The target was a UbiD family decarboxylase from Thalassospira, and the binder was a minibinder of 64 residues. The structures and the changes in binding described here were computed, not measured: each variant was judged by how a structure prediction model rated its interface.

Target sequence: MPYRDAFVSVLKAISRAFDIVESEGHPRPVVVGGAAVELYTQGAIVSGDIDVVTPWQEALETALERVGFERSIGFGAFARGFQHPDLGFGIEVVGSALMEGSADQDRLLIVDLDEHSNVTFIAIEDLIADRMGQYDAPPNMREDMLEQAAALLKLAENLDNAYLDKRIREETAGDFGLEFLEEYVNAQNNS
Starting binder: MKKWEEISSKKFESYEEIIKFLKKKGIKVPKYLGSDTARAILSEETGEFVFINKLKITIYKLIE

In the starting model, the binder's second strand ran along the target's strand from Leu109 to Leu113. Backbone hydrogen bonds joined binder residues Ala38, Ala40 and Leu42 to the target's Ile110 and Asp112. Between them, the binder's Arg39 lay against Ile110 and formed a salt bridge with Asp112. To one side, the binder's Trp4, Leu42 and Leu62 covered the target's first residues, Met1 to Tyr3, with Trp4 also reaching Gln42. The binder's Glu44 paired with the target's Lys12, and its Tyr60 hydrogen-bonded to Glu157. Each mutant below was built on the running best, which at first was this design.

The first mutant combined Lys2Arg, in the loop at the binder's start, with Asn53Lys in its third strand. Neither old residue had a steady contact with the target. Next to the running best, the Lys2Arg and Asn53Lys variant was predicted to bind the target worse, so the start was kept. Arg2 did gain hydrogen bonds to the backbone of the target's Met1 and Pro2, while Lys53 still touched nothing steadily. The contacts do not explain the loss.

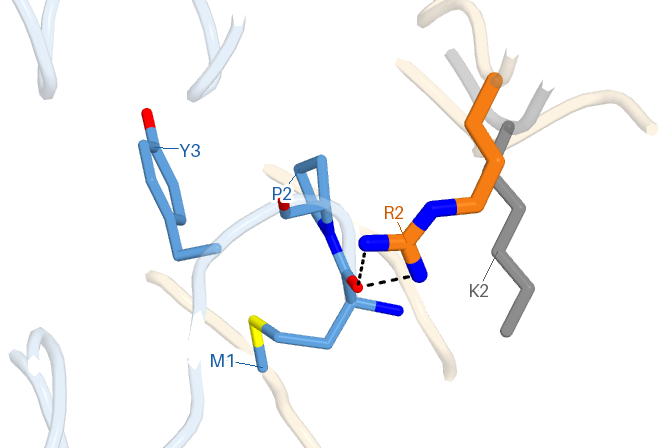
Close-up of Lys2Arg, with the old side chain in gray, the new one in orange and the target's Met1, Pro2 and Tyr3 in blue. The close-ups each come from a single predicted structure, whose polar contacts are dashed; the text goes by what most predictions agree on, which may be fewer bonds.

Next came two loop mutations, Lys28Arg and Glu44Lys. Lys28 had rested against the target's Glu115; Glu44 had touched Met1 and formed the salt bridge with Lys12. With both in place, binding to the target was predicted to be about the same as for the running best, and the start was retained. Arg28 kept its positive charge and lay against Asp114 and Glu115. Lys44 still covered Met1 but could no longer pair with Lys12. The new acidic-patch contact may have offset that loss.

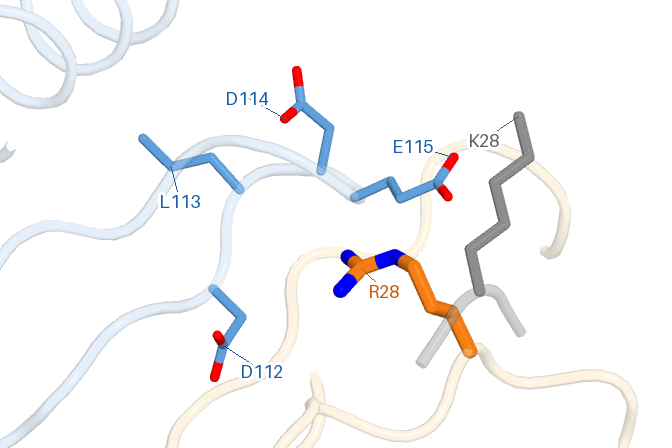
Close-up of Lys28Arg beside the target's Asp112, Leu113, Asp114 and Glu115.

Another mutant carried Arg39Glu in the second strand and Lys56Arg in the fourth. Arg39 had held the salt bridge with the target's Asp112; Lys56 had only grazed Asn158. The complex formed by the target and the binder bearing Arg39Glu and Lys56Arg was predicted to be much looser than with the running best, and it was dropped. The model could not place this binder with confidence, so its contacts cannot be read. A likely reason is charge: Glu39 would face Asp112 as like against like.

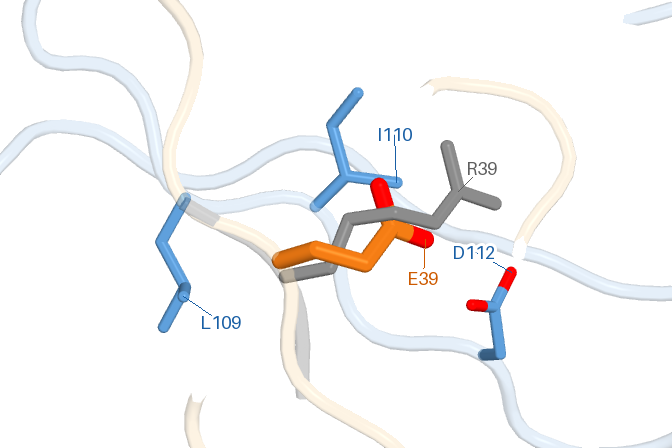
Close-up of Arg39Glu beside the target's Leu109, Ile110 and Asp112.

Glu6Leu and Tyr60Leu were then tried together, in the first and fourth strands. Glu6 had sat near the target's Glu157, a like charge, while Tyr60 had hydrogen-bonded to that same residue. Next to the running best, the Glu6Leu and Tyr60Leu variant was predicted to bind the target worse, and the start stayed in place. Leu6 found no steady contact, and Leu60 merely brushed Gln42. Leucine cannot hydrogen-bond through its side chain, which probably cost more than removing the like charge gained.

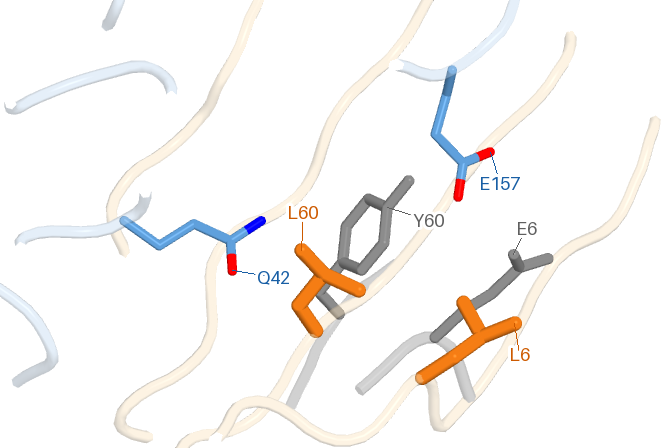
Close-up of Tyr60Leu and Glu6Leu beside the target's Gln42 and Glu157.

The following mutant changed two neighbors in the second strand, Ala40Gly and Leu42Phe. Ala40 had bonded through its backbone to the target's Ile110 and Asp112; Leu42 had shared a backbone bond with Asp112 and covered Met1 and Tyr3. With these mutations, binding to the target was predicted to be far weaker than for the running best, and they were not carried forward. No reliable placement emerged. Phenylalanine may have been too bulky for the space leucine had filled, though the two mutations cannot be separated.

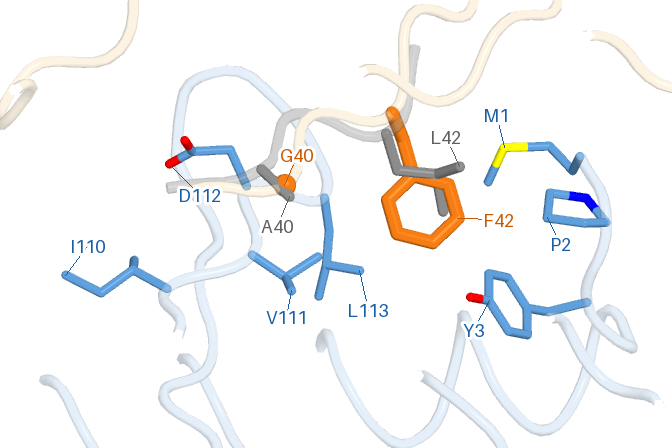
Close-up of Leu42Phe and Ala40Gly beside the target's Met1, Pro2, Tyr3 and the strand from Ile110 to Leu113.

Three loop mutations came next: Lys28Pro, Lys31Asn and Thr37Ser. Lys28 had lain against the target's Glu115, Lys31 had no steady contact, and Thr37 had rested on Ile110. The complex formed by the target and the binder bearing all three was predicted to be looser than with the running best, which remained the start. Pro28 touched nothing steadily, Asn31 grazed Glu115, and Ser37 only skimmed Asp106 and Leu108. Losing a positive charge near Glu115 is one plausible cause.

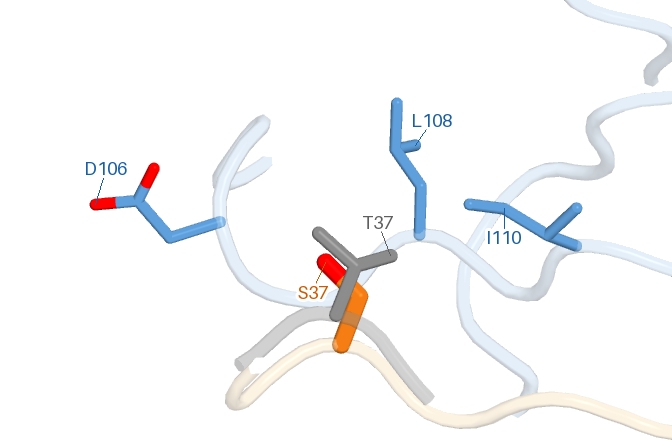
Close-up of Thr37Ser beside the target's Asp106, Leu108 and Ile110.

Ala38Met and Ala40Leu returned to the stretch beside the target's strand. Ala38 had shared backbone hydrogen bonding with Ile110, and Ala40 with Ile110 and Asp112. Next to the running best, the Ala38Met and Ala40Leu variant was predicted to bind the target better, and it became the new running best. The backbone bonds survived, Met38 now lay on Arg107, and Leu40 on Val111. Elsewhere, Lys2 formed a salt bridge with Glu157, and Lys3 touched Pro2 and bonded through its backbone to Gln42. Larger greasy side chains probably covered more of the strand.

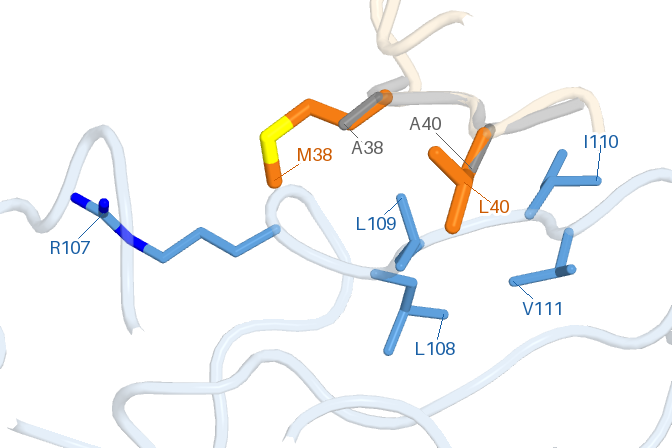
Close-up of Ala40Leu and Ala38Met beside the target's residues from Arg107 to Val111.

On that design, Lys3Phe, Leu40His and Tyr60Trp were combined. Lys3 had touched Pro2 and Gln42, Leu40 had covered Val111, and Tyr60 had both packed against and hydrogen-bonded to Glu157. With the three in place, binding to the target was predicted to be far weaker than for the running best, so the previous design was kept. The model gave no trustworthy placement. Polar histidine seems a poor replacement for leucine beside Val111, but the other two mutations may share the blame.

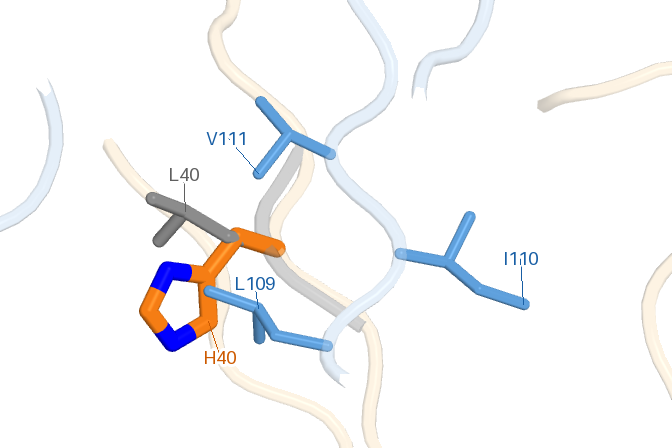
Close-up of Leu40His beside the target's Leu109, Ile110 and Val111.

Trp4Ile and Leu40Ile were tested next. Trp4 had spread over the target's Pro2, Tyr3 and Gln42, with a backbone hydrogen bond to Gln42; Leu40 had covered Val111. The complex formed by the target and the binder bearing Trp4Ile and Leu40Ile was predicted to be looser than with the running best, and it was not adopted. Ile40 kept its backbone bonds and touched both Leu109 and Val111, but Ile4 reached only Gln42. The contacts of Lys2 and Lys3 vanished too. Isoleucine's smaller, nonaromatic side chain likely covered too little at position 4.

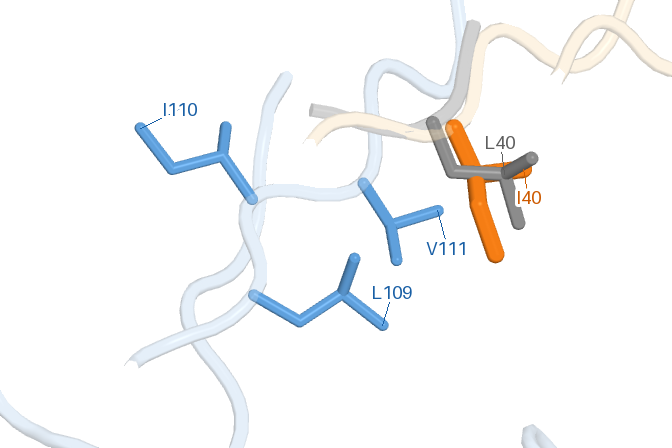
Close-up of Leu40Ile beside the target's Leu109, Ile110 and Val111.

Another pair was Trp4Phe with Leu42Tyr. Trp4 had the contacts just described, and Leu42 lay on the target's Met1, Tyr3 and Val111. Next to the running best, the Trp4Phe and Leu42Tyr variant was predicted to bind the target far worse, and it was discarded. Phe4 lost Tyr3, while Tyr42 kept only Met1 and its backbone bond to Asp112. The salt bridge from Glu44 to Lys12 also disappeared. Tyrosine's bulk and polarity may have suited the greasy spot at position 42 poorly.

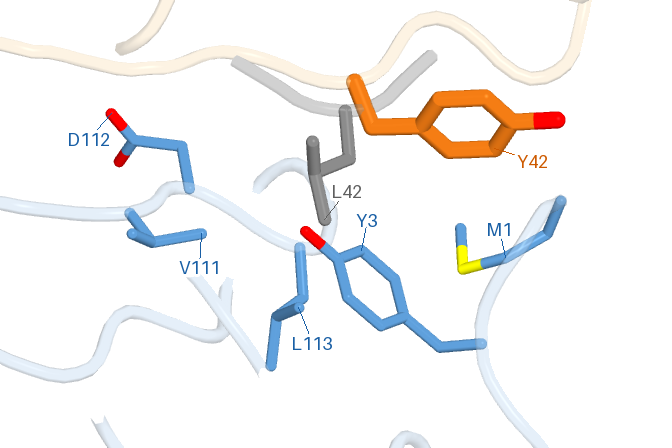
Close-up of Leu42Tyr beside the target's Met1, Tyr3, Val111, Asp112 and Leu113.

Leu40Ala was then paired with Ile52Glu in the third strand. Leu40 had covered the target's Val111 between its backbone bonds, whereas Ile52 had no steady contact. With both in place, binding to the target was predicted to be far weaker than for the running best, and the design did not change. Confidence in the placement was lost. Alanine had been workable at position 40 in the start, so the new charge at position 52 may have disturbed the binder itself.

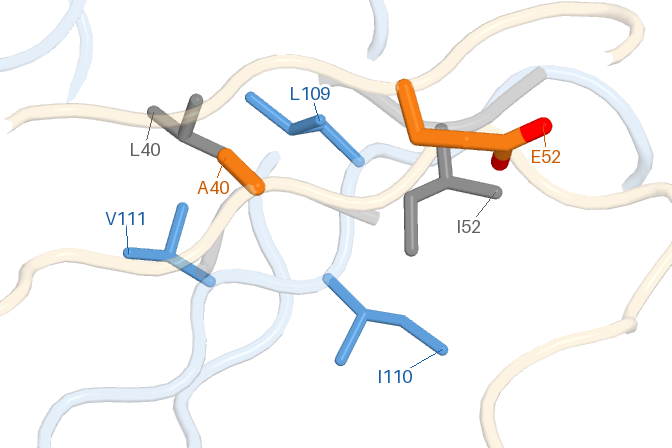
Close-up of Leu40Ala and Ile52Glu beside the target's Leu109, Ile110 and Val111.

Met38Pro, Leu42Ile and Leu62Tyr followed as a trio. Met38 had lain on the target's Arg107 and bonded through its backbone to Ile110; Leu42 had covered Met1, Tyr3 and Val111; Leu62 had touched Pro2. The complex formed by the target and the binder bearing all three was predicted to be tighter than with the running best, and it took over that role. Pro38 kept its backbone bond but let go of Arg107, Ile42 kept every contact, and Tyr62 covered both Met1 and Pro2. Tyrosine's broad ring may have helped, though nothing isolates its share.

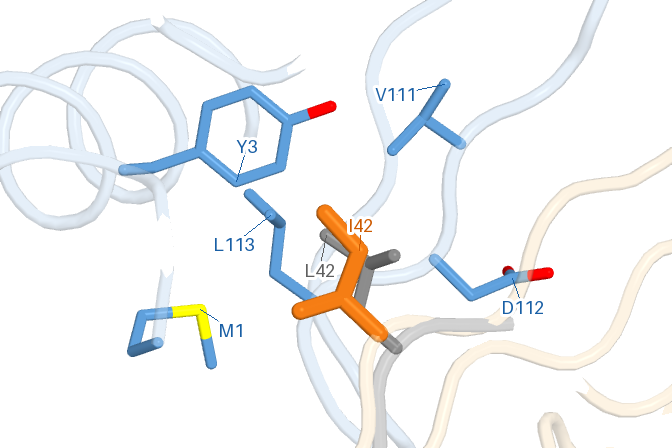
Close-up of Leu42Ile beside the target's Met1, Tyr3, Val111, Asp112 and Leu113.

The next mutant joined Ile41His to Glu44Phe. Ile41 had rested on the target's Asp112, and Glu44 had touched Met1 and paired with Lys12. Next to the running best, the Ile41His and Glu44Phe variant was predicted to bind the target worse, and it was left behind. Phe44 reached Met1, Val8 and Leu113 but gave up the salt bridge; His41 barely met Asp112. Since Lys44 had earlier cost nothing overall, the missing salt bridge may not be the whole story, and the weaker contact at position 41 probably contributed.

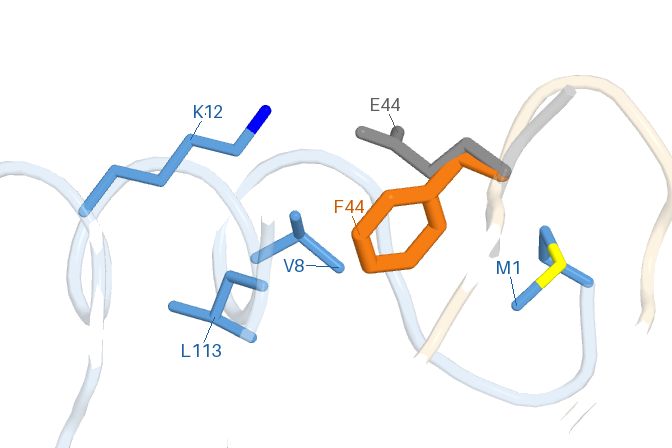
Close-up of Glu44Phe beside the target's Met1, Val8, Lys12 and Leu113.

Val29Glu, Ile42Val and Phe49Tyr were grouped together. Val29 had only grazed the target's Glu115, Ile42 had covered Met1, Tyr3 and Val111, and Phe49 had lain on Met1 and Pro2. With these in place, binding to the target was predicted to be far weaker than for the running best, which stood. Val42 kept Met1 and its backbone bond but lost Tyr3 and Val111, Tyr49 shifted to Pro2 and Tyr3, and Glu29 touched nothing steadily. Valine's smaller size plausibly explains part of this.

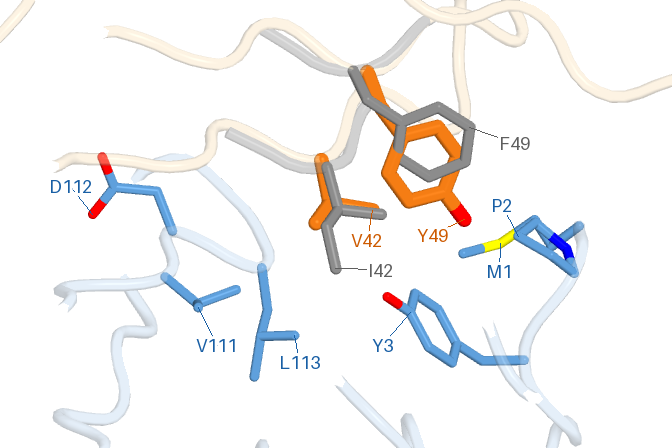
Close-up of Ile42Val and Phe49Tyr beside the target's Met1, Pro2, Tyr3 and the strand from Val111 to Leu113.

Thr37Met and Arg39Trp came next. Thr37 had rested on the target's Leu108 and Ile110; Arg39 had covered Ile110 and held its salt bridge with Asp112. The complex formed by the target and the binder bearing Thr37Met and Arg39Trp was predicted to be much looser than with the running best, and it was rejected. Met37 kept both contacts, and Trp39 lay on Ile110 and Asp112. Lys28 even formed a new salt bridge with Asp112, but tryptophan carries no charge to replace arginine's, the likeliest loss.

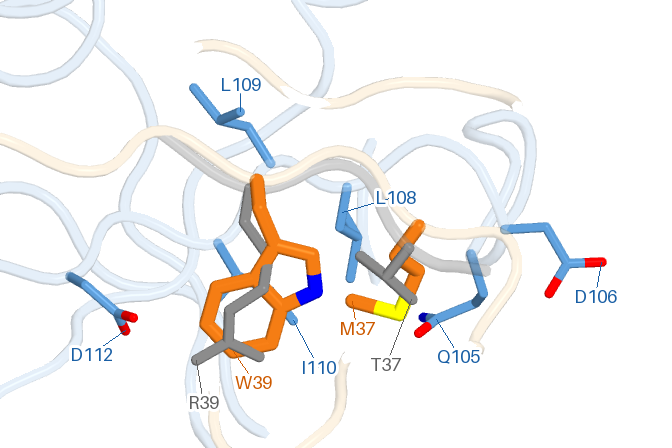
Close-up of Arg39Trp and Thr37Met beside the target's Asp106, Leu108, Ile110 and Asp112.

Two prolines were then replaced, through Pro30Ser and Pro38Asn. Pro30 had lain against the target's Asp112, and Pro38 had bonded through its backbone to Ile110. Next to the running best, the Pro30Ser and Pro38Asn variant was predicted to bind the target worse, so both prolines stayed. Yet Ser30 hydrogen-bonded to Asp112 and Asn118 and touched Glu115, while Asn38 kept its backbone bond and added Leu109. The contacts do not account for this result.

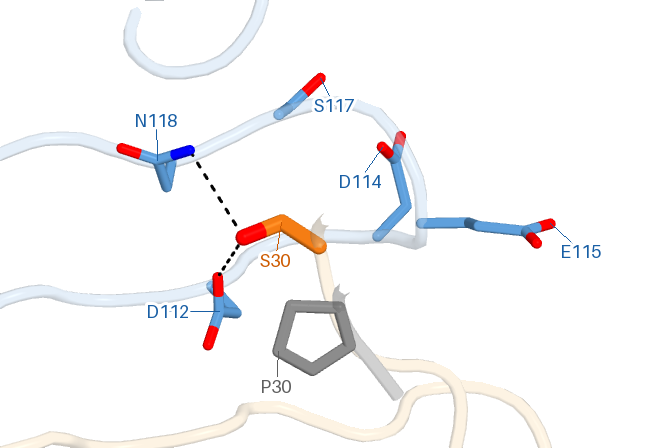
Close-up of Pro30Ser beside the target's Asp112, Asp114, Glu115 and Asn118.

Val29His, Leu40His and Ile41His put three histidines into one mutant. Val29 had grazed the target's Glu115, Leu40 had covered Leu109, and Ile41 had rested on Asp112. With all three in place, binding to the target was predicted to be far weaker than for the running best, and none was kept. The binder could not be placed reliably. Polar side chains probably serve poorly where leucine and isoleucine had been, though the shares cannot be divided.

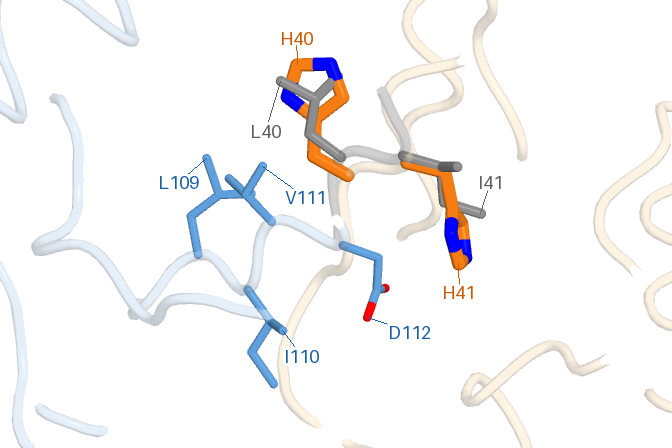
Close-up of Leu40His and Ile41His beside the target's Leu109, Ile110, Val111 and Asp112.

Leu40Tyr was combined with Tyr62Thr. Leu40 had covered the target's Leu109, and Tyr62 had lain on Met1 and Pro2. The complex formed by the target and the binder bearing Leu40Tyr and Tyr62Thr was predicted to be looser than with the running best, which was retained. Tyr40 gained much, touching Tyr3, Leu39, Leu109 and Val111 and hydrogen-bonding to Gln42. Thr62, however, scarcely met Met1 and Pro2, and the contacts of Lys2 and Lys3 were lost. Threonine's small, ringless side chain may have left the target's first residues exposed.

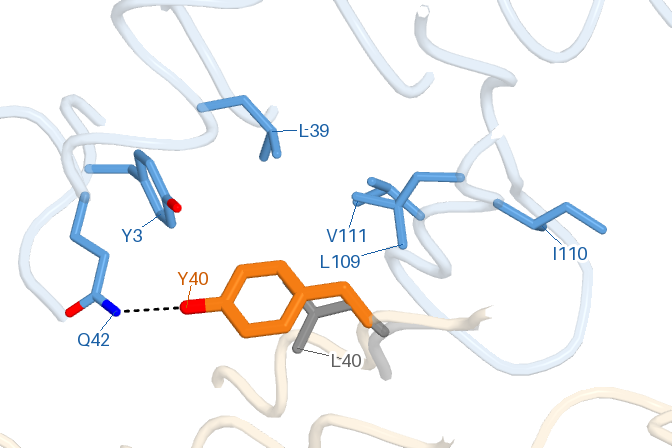
Close-up of Leu40Tyr beside the target's Tyr3, Leu39, Gln42, Leu109, Ile110 and Val111.

The overall best was therefore the design with Met38Pro, Leu42Ile and Leu62Tyr added to the earlier Ala40Leu. Relative to the start it carried Ala38Pro, Ala40Leu, Leu42Ile and Leu62Tyr, and it was predicted to bind far better.

Best design: MKKWEEISSKKFESYEEIIKFLKKKGIKVPKYLGSDTPRLIISEETGEFVFINKLKITIYKYIE

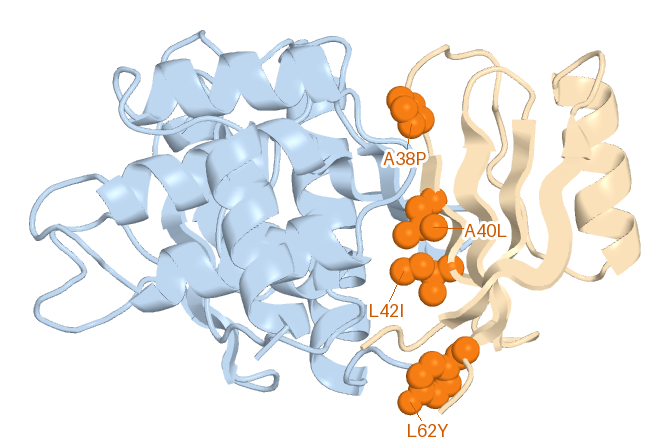
The whole final complex, with the target in pale blue, the binder in pale orange and the side chains that differ from the start as orange spheres.

Taken together, the predictions favored a binder strand that pairs through its backbone with the target's Ile110 and Asp112, with side chains chosen position by position. Position 39 wanted arginine's positive charge against Asp112; both mutants that lost it fell far behind, though each carried a second mutation. Position 40 favored leucine: alanine had served in the start, but glycine, histidine, isoleucine and tyrosine appeared only in weaker mixtures. Position 42 favored leucine or isoleucine over valine, phenylalanine or tyrosine, and position 41 favored isoleucine over histidine. At position 38, proline, methionine and alanine all kept the backbone bond, and proline was in the best design.

Around the target's first residues and Gln42, the predictions favored broad aromatic cover: tryptophan at position 4, and tyrosine at position 62. Tyrosine at position 60 suited Glu157 better than leucine or tryptophan seemed to. A positive charge at position 28 suited the acidic patch near Glu115, whether from lysine or arginine. Position 44 was more forgiving, since lysine in place of glutamate came out about even alongside Lys28Arg. The clearest things to avoid were a negative charge facing Asp112 and polar side chains at positions 40 and 41. New contacts alone were no guarantee either, as several mutants gained them and were still predicted to bind worse. Because most mutations were tested in company, these preferences are best treated as leads to test one at a time.